Target, the tail assembly chaperone of Thomasclavelia spiroformis: MELTINGKVYQFKASIAFMRLANNLVEEKVDNTNLAQKVGLRYLIAGLIDGDVEQLINALDFMNTGFDQRLTRKEIEDFIEDENVDVDGIFEMVLDFLSKANVSKRTYNVLMEQVNREKARRKAMMKA

Starting antibody Fv, with heavy (HC) and light (LC) chains each numbered sequentially: VH: EVQLQQSGPVLVKPGASVKISCKASGYDSTSLLFHWVRQSNGKSLEWIGRINTLLGKTSYKHNFKDKASLTVDKSSSTAYMELHSLTSEDSAVYYCARALYKYWGQGTTLTVSS VL: QAVVTQESALTTSPGETVTLTCRSSTGDVTGTNFANWVQEKPDHLFTGLIAGTINRLPGVPARFSGSLIGDKAALTITGAQTEDEAIYFCALFINKEMVFGGGTKLTVL

The two are predicted to dock like this:
């Protein structure tokens, strides 16, 4: 995946490094244990589905990791704050990309299944 | 296989309203936006607007803001466009598109005739 | 009102490289304009090729590439094929709206 920002082409990859950076943001305690589970990738993708701009910034920053042409978080923030930028189009592109990438597609599919179950539950309640 | 199935052709008189449907199949979980575009005979494509399937947020081209109303039925992956106060100048083929304009419906021909 | 301008027609031959351009009346085309390229084949068969200036959409042949060239968005077909004969539209995001160009009719002889 690539974006052109301020006339420069930046590359983005759903890498293992991306997955580790995302997972380092959030941990959840495993029930009835002292173990912590890194679940930040789940929260990042859930935030993208909800249109959370902070998670969009995190996704772009973490996916640009390891490329020679490096974006700063400030450059990403400025790009997204520009009212001439199609932010909803960028959300669509990022979600489409993560839905197909090996490191994120399972988490994406689990979340989308949860969204679809919630839709079905609400529809059934409306008939009741 | 991604498919966008639109409702059939419509013939109406000036001043009427119509509702065009676009049902998505084969990729419901991976696409966020329904885009709506029209093509008048001998003219370029005109963007009408788009709707977010999860949040229901809409964006319209300025000249369509009072002409079009976009809605979505989240449970059936069906988007709707209602067109108001139709004139003969609204006669066109209306398309829905998804996945960054990768996939397009077959088009719905609207004829507004007095 | 923003106007997006494309060449009305271009002619090429099989195996040649051809570049279609897309200009904005409001200024230079940049990454913020999120340029999209769409192909229309006979009988209103539309498919997207490029999104966000440079990103080739799934299933689009590798001979299609998007770029910024000077003050314009560009679609380059490297090694044109006879089946590439079509109308090509660009769309730019300008002032919170998508604006389509008039389309370029590409003839491959």
């Amino acid at each position: 995946m690539e974006l052109t920002i301020n006339g420069k082409v930046y590359q983005f990859k759903a890498s293992i490094a991306f997955m580790r950076l995302a997972n380092n943001l959030v941990e959840e305690k495993v029930d009835n244990t002292n173990l912590a589970q890194k679940v930040g990738l789940r929260y990042l993708i859930a935030g993208l589905i909800d249109g959370d701009v902070e998670q969009l910034i995190n996704a772009l920053d973490f996916m640009n990791t390891g490329f020679d042409q490096r974006l700063t978080r400030k450059e990403i923030e400025d790009f997204i704050e520009d009212e001439n930028v199609d932010v909803d189009g960028i959300f669509e592109m990022v979600l489409d990309f993560l839905s197909k990438a090996n490191v994120s597609k399972r988490t994406y599919n689990v979340l989308m299944e949860q969204v679809n179950r919630e839709k079905a539950r609400r529809k059934a309640m409306m008939k009741a | 296989e991604v498919q966008l199935q639109q409702s059939g052709p419509v013939l109406v008189k000036p001043g009427a309203s119509v509702k065009i449907s676009c049902k998505a199949s084969g990729y419901d979980s991976t696409s966020l936006l329904f885009h709506w575009v029209r093509q008048s005979n001998g003219k370029s494509l005109e963007w009408i607007g788009r709707i977010n399937t999860l949040l229901g947020k809409t964006s319209y081209k300025h000249n369509f803001k009072d002409k079009a109303s976009l809605t979505v039925d989240k449970s059936s992956s069906t988007a709707y466009m209602e067109l108001h106060s139709l004139t003969s100048e609204d006669s066109a083929v209306y398309y829905c598109a998804r996945a960054l304009y990768k996939y397009w419906g077959q088009g719905t021909t609207l004829t507004v005739s007095s | 009102q923003a106007v997006v301008t494309q060449e009305s027609a271009l002619t090429t031959s099989p195996g040649e490289t051809v570049t279609l351009t897309c200009r904005s009346s409001t200024g230079d085309v940049t990454g913020t304009n999120f340029a999209n390229w769409v192909q229309e084949k006979p009988d209103h068969l539309f498919t997207g090729l490029i999104a966000g200036t440079i990103n080739r959409l799934p299933g689009v042949p590798a001979r299609f590439s998007g770029s910024l060239i000077g003050d314009k968005a560009a679609l380059t077909i490297t090694g044109a094929q006879t089946e590439d004969e079509a109308i090509y539209f660009c769309a730019l995001f300008i002032n919170k709206e998508m604006v389509f160009g008039g389309g370029t009719k590409l003839t491959v002889l």

All structures and binding outcomes here were predicted rather than measured.

## Candidate 1

Where LC Phe93Glu was made, predicted affinity fell sharply. In CDR-L3, Phe93 had rested against the target's Asn84, Val85 and Asp86, whereas the variant could not be placed reliably. Trading an aromatic ring for a negative charge beside Asp86 probably cost packing and added repulsion. The starting design remained the running best.

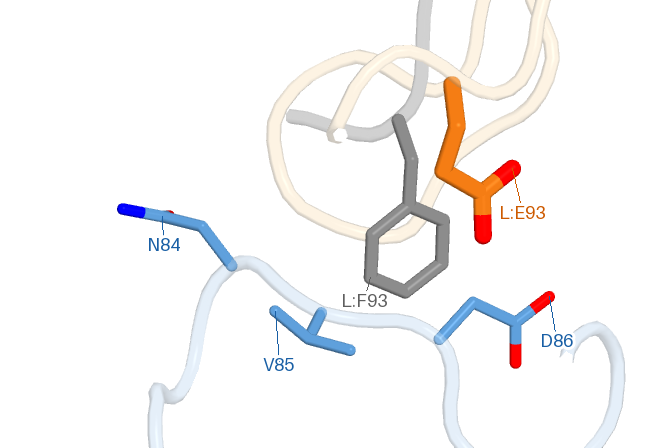
LC Phe93Glu, with the old side chain in gray, the new one in orange, and target Asn84, Val85 and Asp86 in blue. Dashes in these pictures mark polar contacts in a single prediction; the description keeps to bonds found in a majority of the models.

## Candidate 2

The variant with HC Leu54Ile, LC Gly31Tyr and LC Phe34Trp was predicted to perform on par with the running best, and was not kept. HC Ile54 held target Ile49 and added Met112, while LC Tyr31 leaned on target Thr4, which glycine had only grazed. LC Trp34 retained target Gly89, Ile90 and Met93 but exchanged Asp86 for Leu3. Elsewhere, HC Leu33 lost target Asp88, so gains and losses may have cancelled.

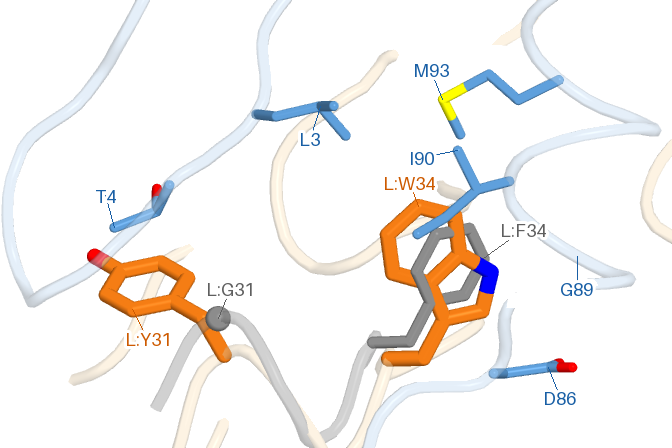
LC Phe34Trp and LC Gly31Tyr with target Leu3, Thr4, Asp86, Gly89, Ile90 and Met93.

## Candidate 3

For LC Ile54Tyr, the computed binding verdict was neutral. Both side chains lay against the target's Glu2 and Val9, so the larger ring found no new partner at this CDR-L2 position. Isoleucine stayed.

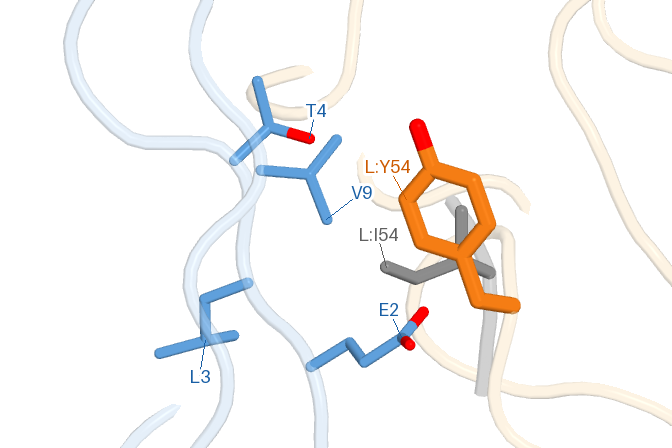
LC Ile54Tyr with target Glu2, Leu3, Thr4 and Val9.

## Candidate 4

Engineered into the running best, HC Ser29Leu, HC Leu100Asn and LC Ala51Tyr loosened predicted binding and were dropped. HC Leu100 in CDR-H3 had packed against target Glu92 and Met93, with a backbone hydrogen bond to Glu92. HC Ser29 had only brushed the target, and framework LC Ala51 had made no consistent contact. The variant gave no dependable bound structure, and no single swap could be blamed.

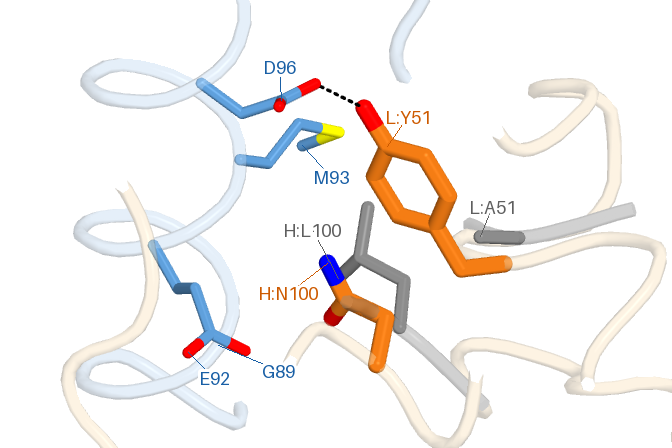
HC Leu100Asn and LC Ala51Tyr with target Gly89, Glu92, Met93 and Asp96.

## Candidate 5

Where HC Thr30Ser, HC Tyr101Phe and LC Ile54Leu were made together, modelled affinity climbed, and all three entered the running best. HC Ser30 skimmed only target Tyr108, whereas threonine had also grazed Asp96 and Ser99. Neither residue at HC 101 touched the target steadily, and LC Leu54 kept target Val9 but lost Glu2. These contacts did not explain the gain.

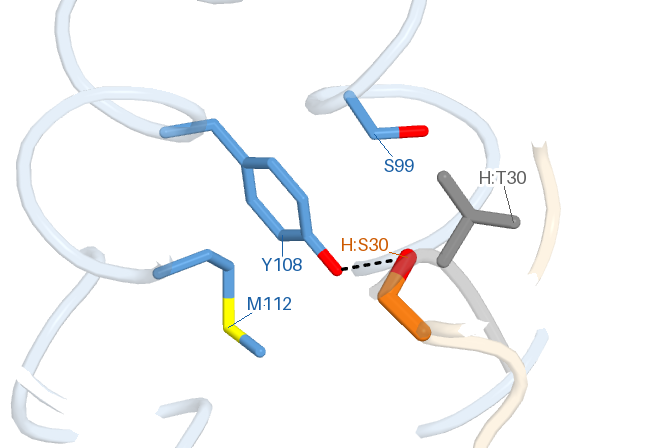
HC Thr30Ser with target Ser99, Tyr108 and Met112.

## Candidate 6

Against the target, the HC Lys57Arg variant was predicted to perform worse than the running best. Both residues formed a salt bridge from CDR-H2 to target Asp88, leaving the loss unexplained, although arginine's broader charged group may have fitted less well. Lysine stayed.

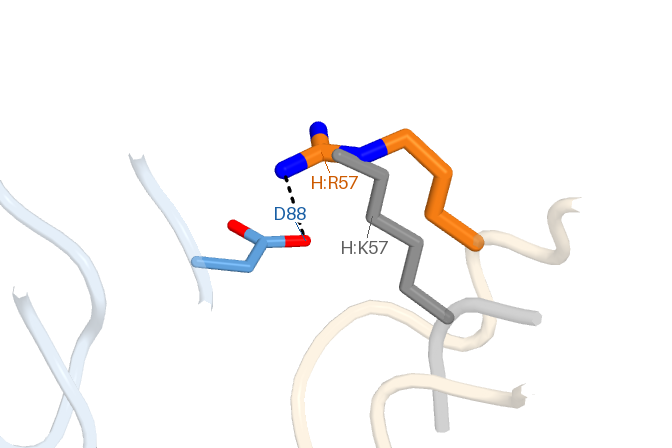
HC Lys57Arg with target Asp88.

## Candidate 7

For LC Thr32Gln, the predicted binding verdict was unfavorable, and the swap was discarded. This CDR-L1 residue kept its contact with target Val85 and gained a hydrogen bond to Asp82, but HC Ser75 lost its bond to target Lys123. The new bond apparently did not repay the cost of accommodating a longer, more flexible side chain.

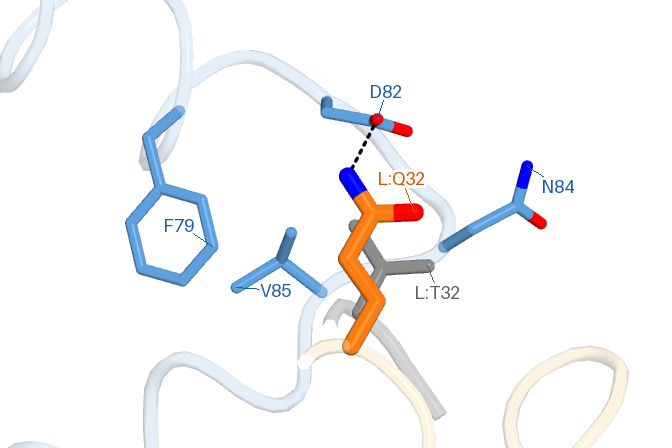
LC Thr32Gln with target Phe79, Asp82, Asn84 and Val85.

## Candidate 8

Introduced together, HC Leu32Phe, HC Leu54Gly and HC Leu100Lys loosened modelled binding and were not carried forward. HC Phe32 added target Leu95 to its contacts, and HC Lys100 formed a salt bridge with target Asp96 while shifting its packing from Glu92 to Met93. HC Gly54, however, gave up target Ile49. Losing that hydrophobic contact may have outweighed the additions, but the swaps were not tested separately.

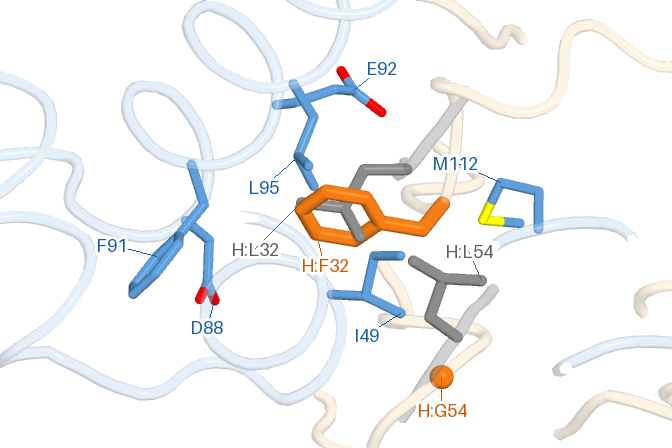
HC Leu32Phe and HC Leu54Gly with target Ile49, Asp88, Phe91, Glu92, Leu95 and Met112.

## Candidate 9

Where LC Thr32Gly was made, predicted affinity rose, giving a new running best. Threonine's packing against target Val85 gave way to a hydrogen bond between the backbones of LC Gly32 and target Asp86. LC Phe34 also gained contact with Asp86, HC Arg50 formed a salt bridge with target Asp88, and HC Leu54 reached target Met112. Removing the side chain probably let CDR-L1 settle closer to the target's acidic loop, consistent with glutamine faring poorly.

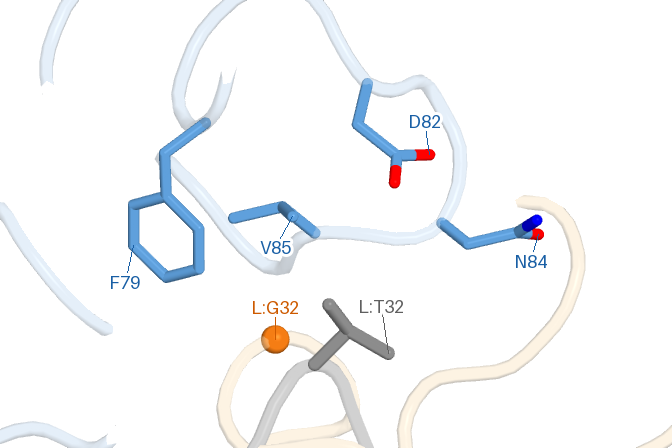
LC Thr32Gly with target Phe79, Asp82, Asn84 and Val85.

## Candidate 10

The variant with HC Ser30Tyr, HC Leu33Tyr and LC Phe34Ser performed worse than the running best in the prediction, and was set aside. HC residue 30 moved from target Asp96 to Tyr108, and HC residue 33 lost its backbone hydrogen bond to target Glu92. LC Ser34 hardly reached target Asp86, whereas phenylalanine had covered Asp86, Gly89, Ile90 and Met93. That lost aromatic packing was a plausible cause, though not an isolated one.

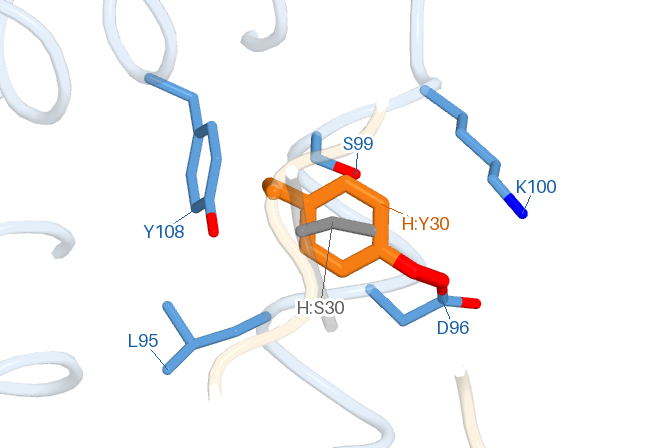
HC Ser30Tyr with target Leu95, Asp96, Ser99, Lys100 and Tyr108.

## Candidate 11

For LC Leu54Ser, the computed binding verdict was favorable, and the swap joined the running best. Leucine had by then been lying against target Glu2 and Val9. Serine instead hydrogen-bonded to Glu2, and neighboring LC Asn55 gained packing against the same residue. A small hydroxyl side chain seemed to suit this glutamate better than bulk did.

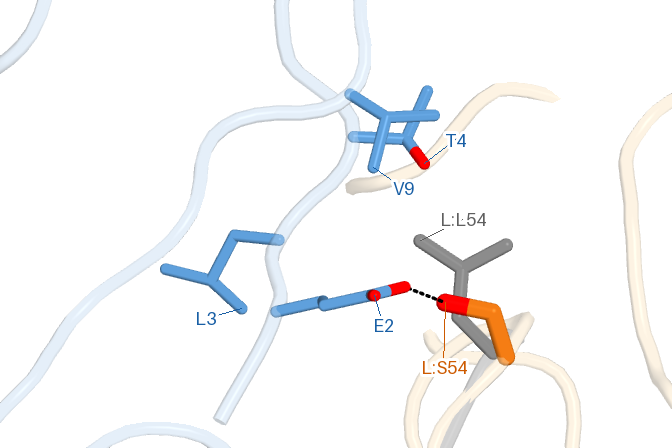
LC Leu54Ser with target Glu2, Leu3, Thr4 and Val9.

## Candidate 12

Engineered into the running best, LC Phe93Leu greatly loosened predicted binding and was rejected. Leucine kept target Asp86 but lost Asn84 and Val85. Since both glutamate and a smaller hydrophobic residue did so poorly here, the broad face of the ring probably mattered, beyond hydrophobicity alone.

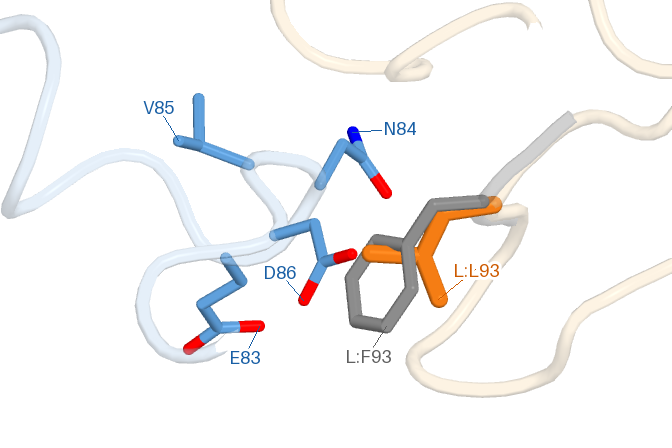
LC Phe93Leu with target Glu83, Asn84, Val85 and Asp86.

## Candidate 13

Where LC Gly31Ser was made, modelled affinity dropped steeply, so glycine stayed. Serine packed against target Thr4 and hydrogen-bonded to its backbone, but HC Asp28 lost its salt bridge to target Lys100, and LC Asn55 its packing against target Glu2. The new bond may have drawn the binder out of position. Size alone was a doubtful explanation, since tyrosine had been tolerated here alongside other swaps in candidate 2.

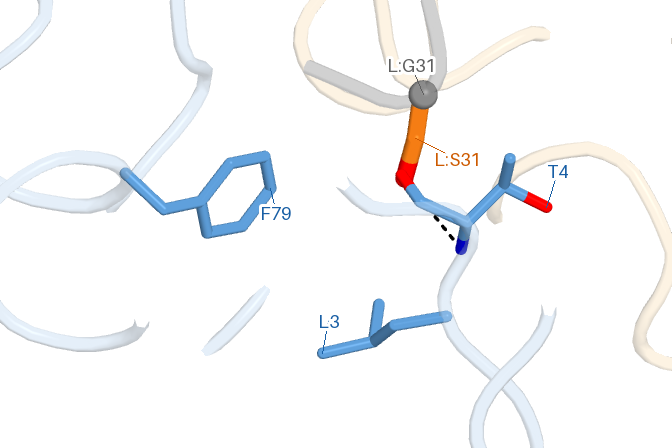
LC Gly31Ser with target Leu3, Thr4 and Phe79.

## Candidate 14

Against the target, the LC Ser54Thr variant was predicted to perform about as well as the running best. Threonine preserved the hydrogen bond to target Glu2, supporting the idea that a short hydroxyl side chain was the useful feature. HC Leu54 lost a backbone hydrogen bond to target Lys119 without evident cost. Serine was retained.

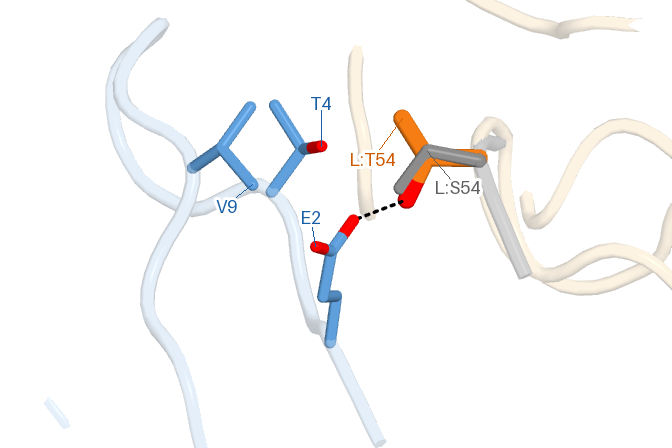
LC Ser54Thr with target Glu2, Thr4 and Val9.

## Candidate 15

For HC Leu33Lys, the predicted binding verdict was unfavorable, and leucine remained in CDR-H1. Lysine still packed against target Glu92, but the backbone hydrogen bond to that residue gave way to a bond with the backbone of target Asp88. Among other shifts, HC Leu32 moved from target Phe91 to Met112, and HC Asp28 lost its bridge to target Lys100. Despite its acidic neighbors, lysine formed no salt bridge and may have displaced the loop.

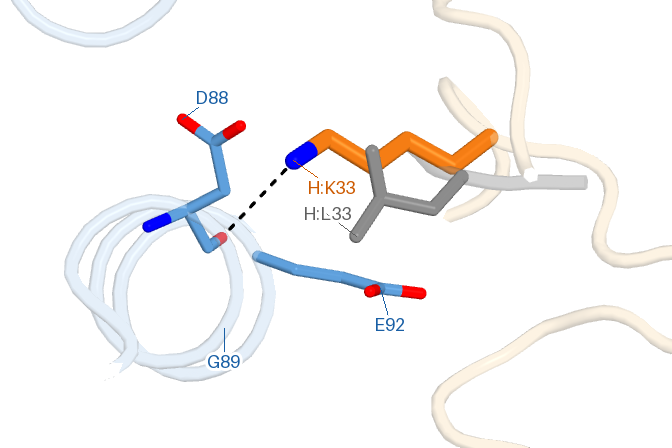
HC Leu33Lys with target Asp88, Gly89 and Glu92.

## The resulting design

Candidate 11 was the best overall, with predicted binding far better than the starting design's. It carried HC Thr30Ser, HC Tyr101Phe, LC Thr32Gly and LC Ile54Ser, the last by way of leucine.

Final sequence: VH: EVQLQQSGPVLVKPGASVKISCKASGYDSSSLLFHWVRQSNGKSLEWIGRINTLLGKTSYKHNFKDKASLTVDKSSSTAYMELHSLTSEDSAVYYCARALFKYWGQGTTLTVSS VL: QAVVTQESALTTSPGETVTLTCRSSTGDVTGGNFANWVQEKPDHLFTGLIAGTSNRLPGVPARFSGSLIGDKAALTITGAQTEDEAIYFCALFINKEMVFGGGTKLTVL

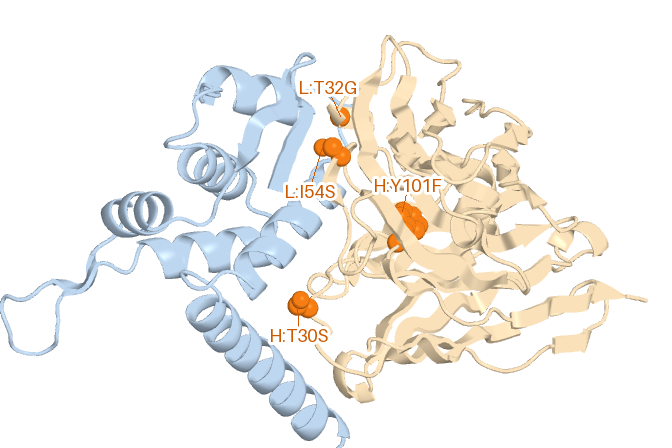
The whole final complex, with the target in pale blue, the binder in pale orange, and side chains that differ from the start as orange spheres.

## What the predictions favored

Around the target's Asn84 to Met93, the predictions favored aromatic packing, most clearly from LC Phe93 and more tentatively from a ring at LC 34. Glycine at LC 32 allowed a backbone bond to target Asp86, while HC Arg50 and HC Lys57 supplied positive charge for target Asp86 and Asp88. Leucines at HC 32, 33 and 100 lay against target Glu92, and a branched hydrophobic residue at HC 54 covered target Ile49 and Met112. Target Glu2 was best matched by serine or threonine at LC 54.

The predictions disfavored removing the LC 93 ring, lengthening LC 32, and placing serine at LC 31, lysine at HC 33 or arginine at HC 57. A new hydrogen bond tended to help when the surrounding contacts held, and not when contacts elsewhere were lost.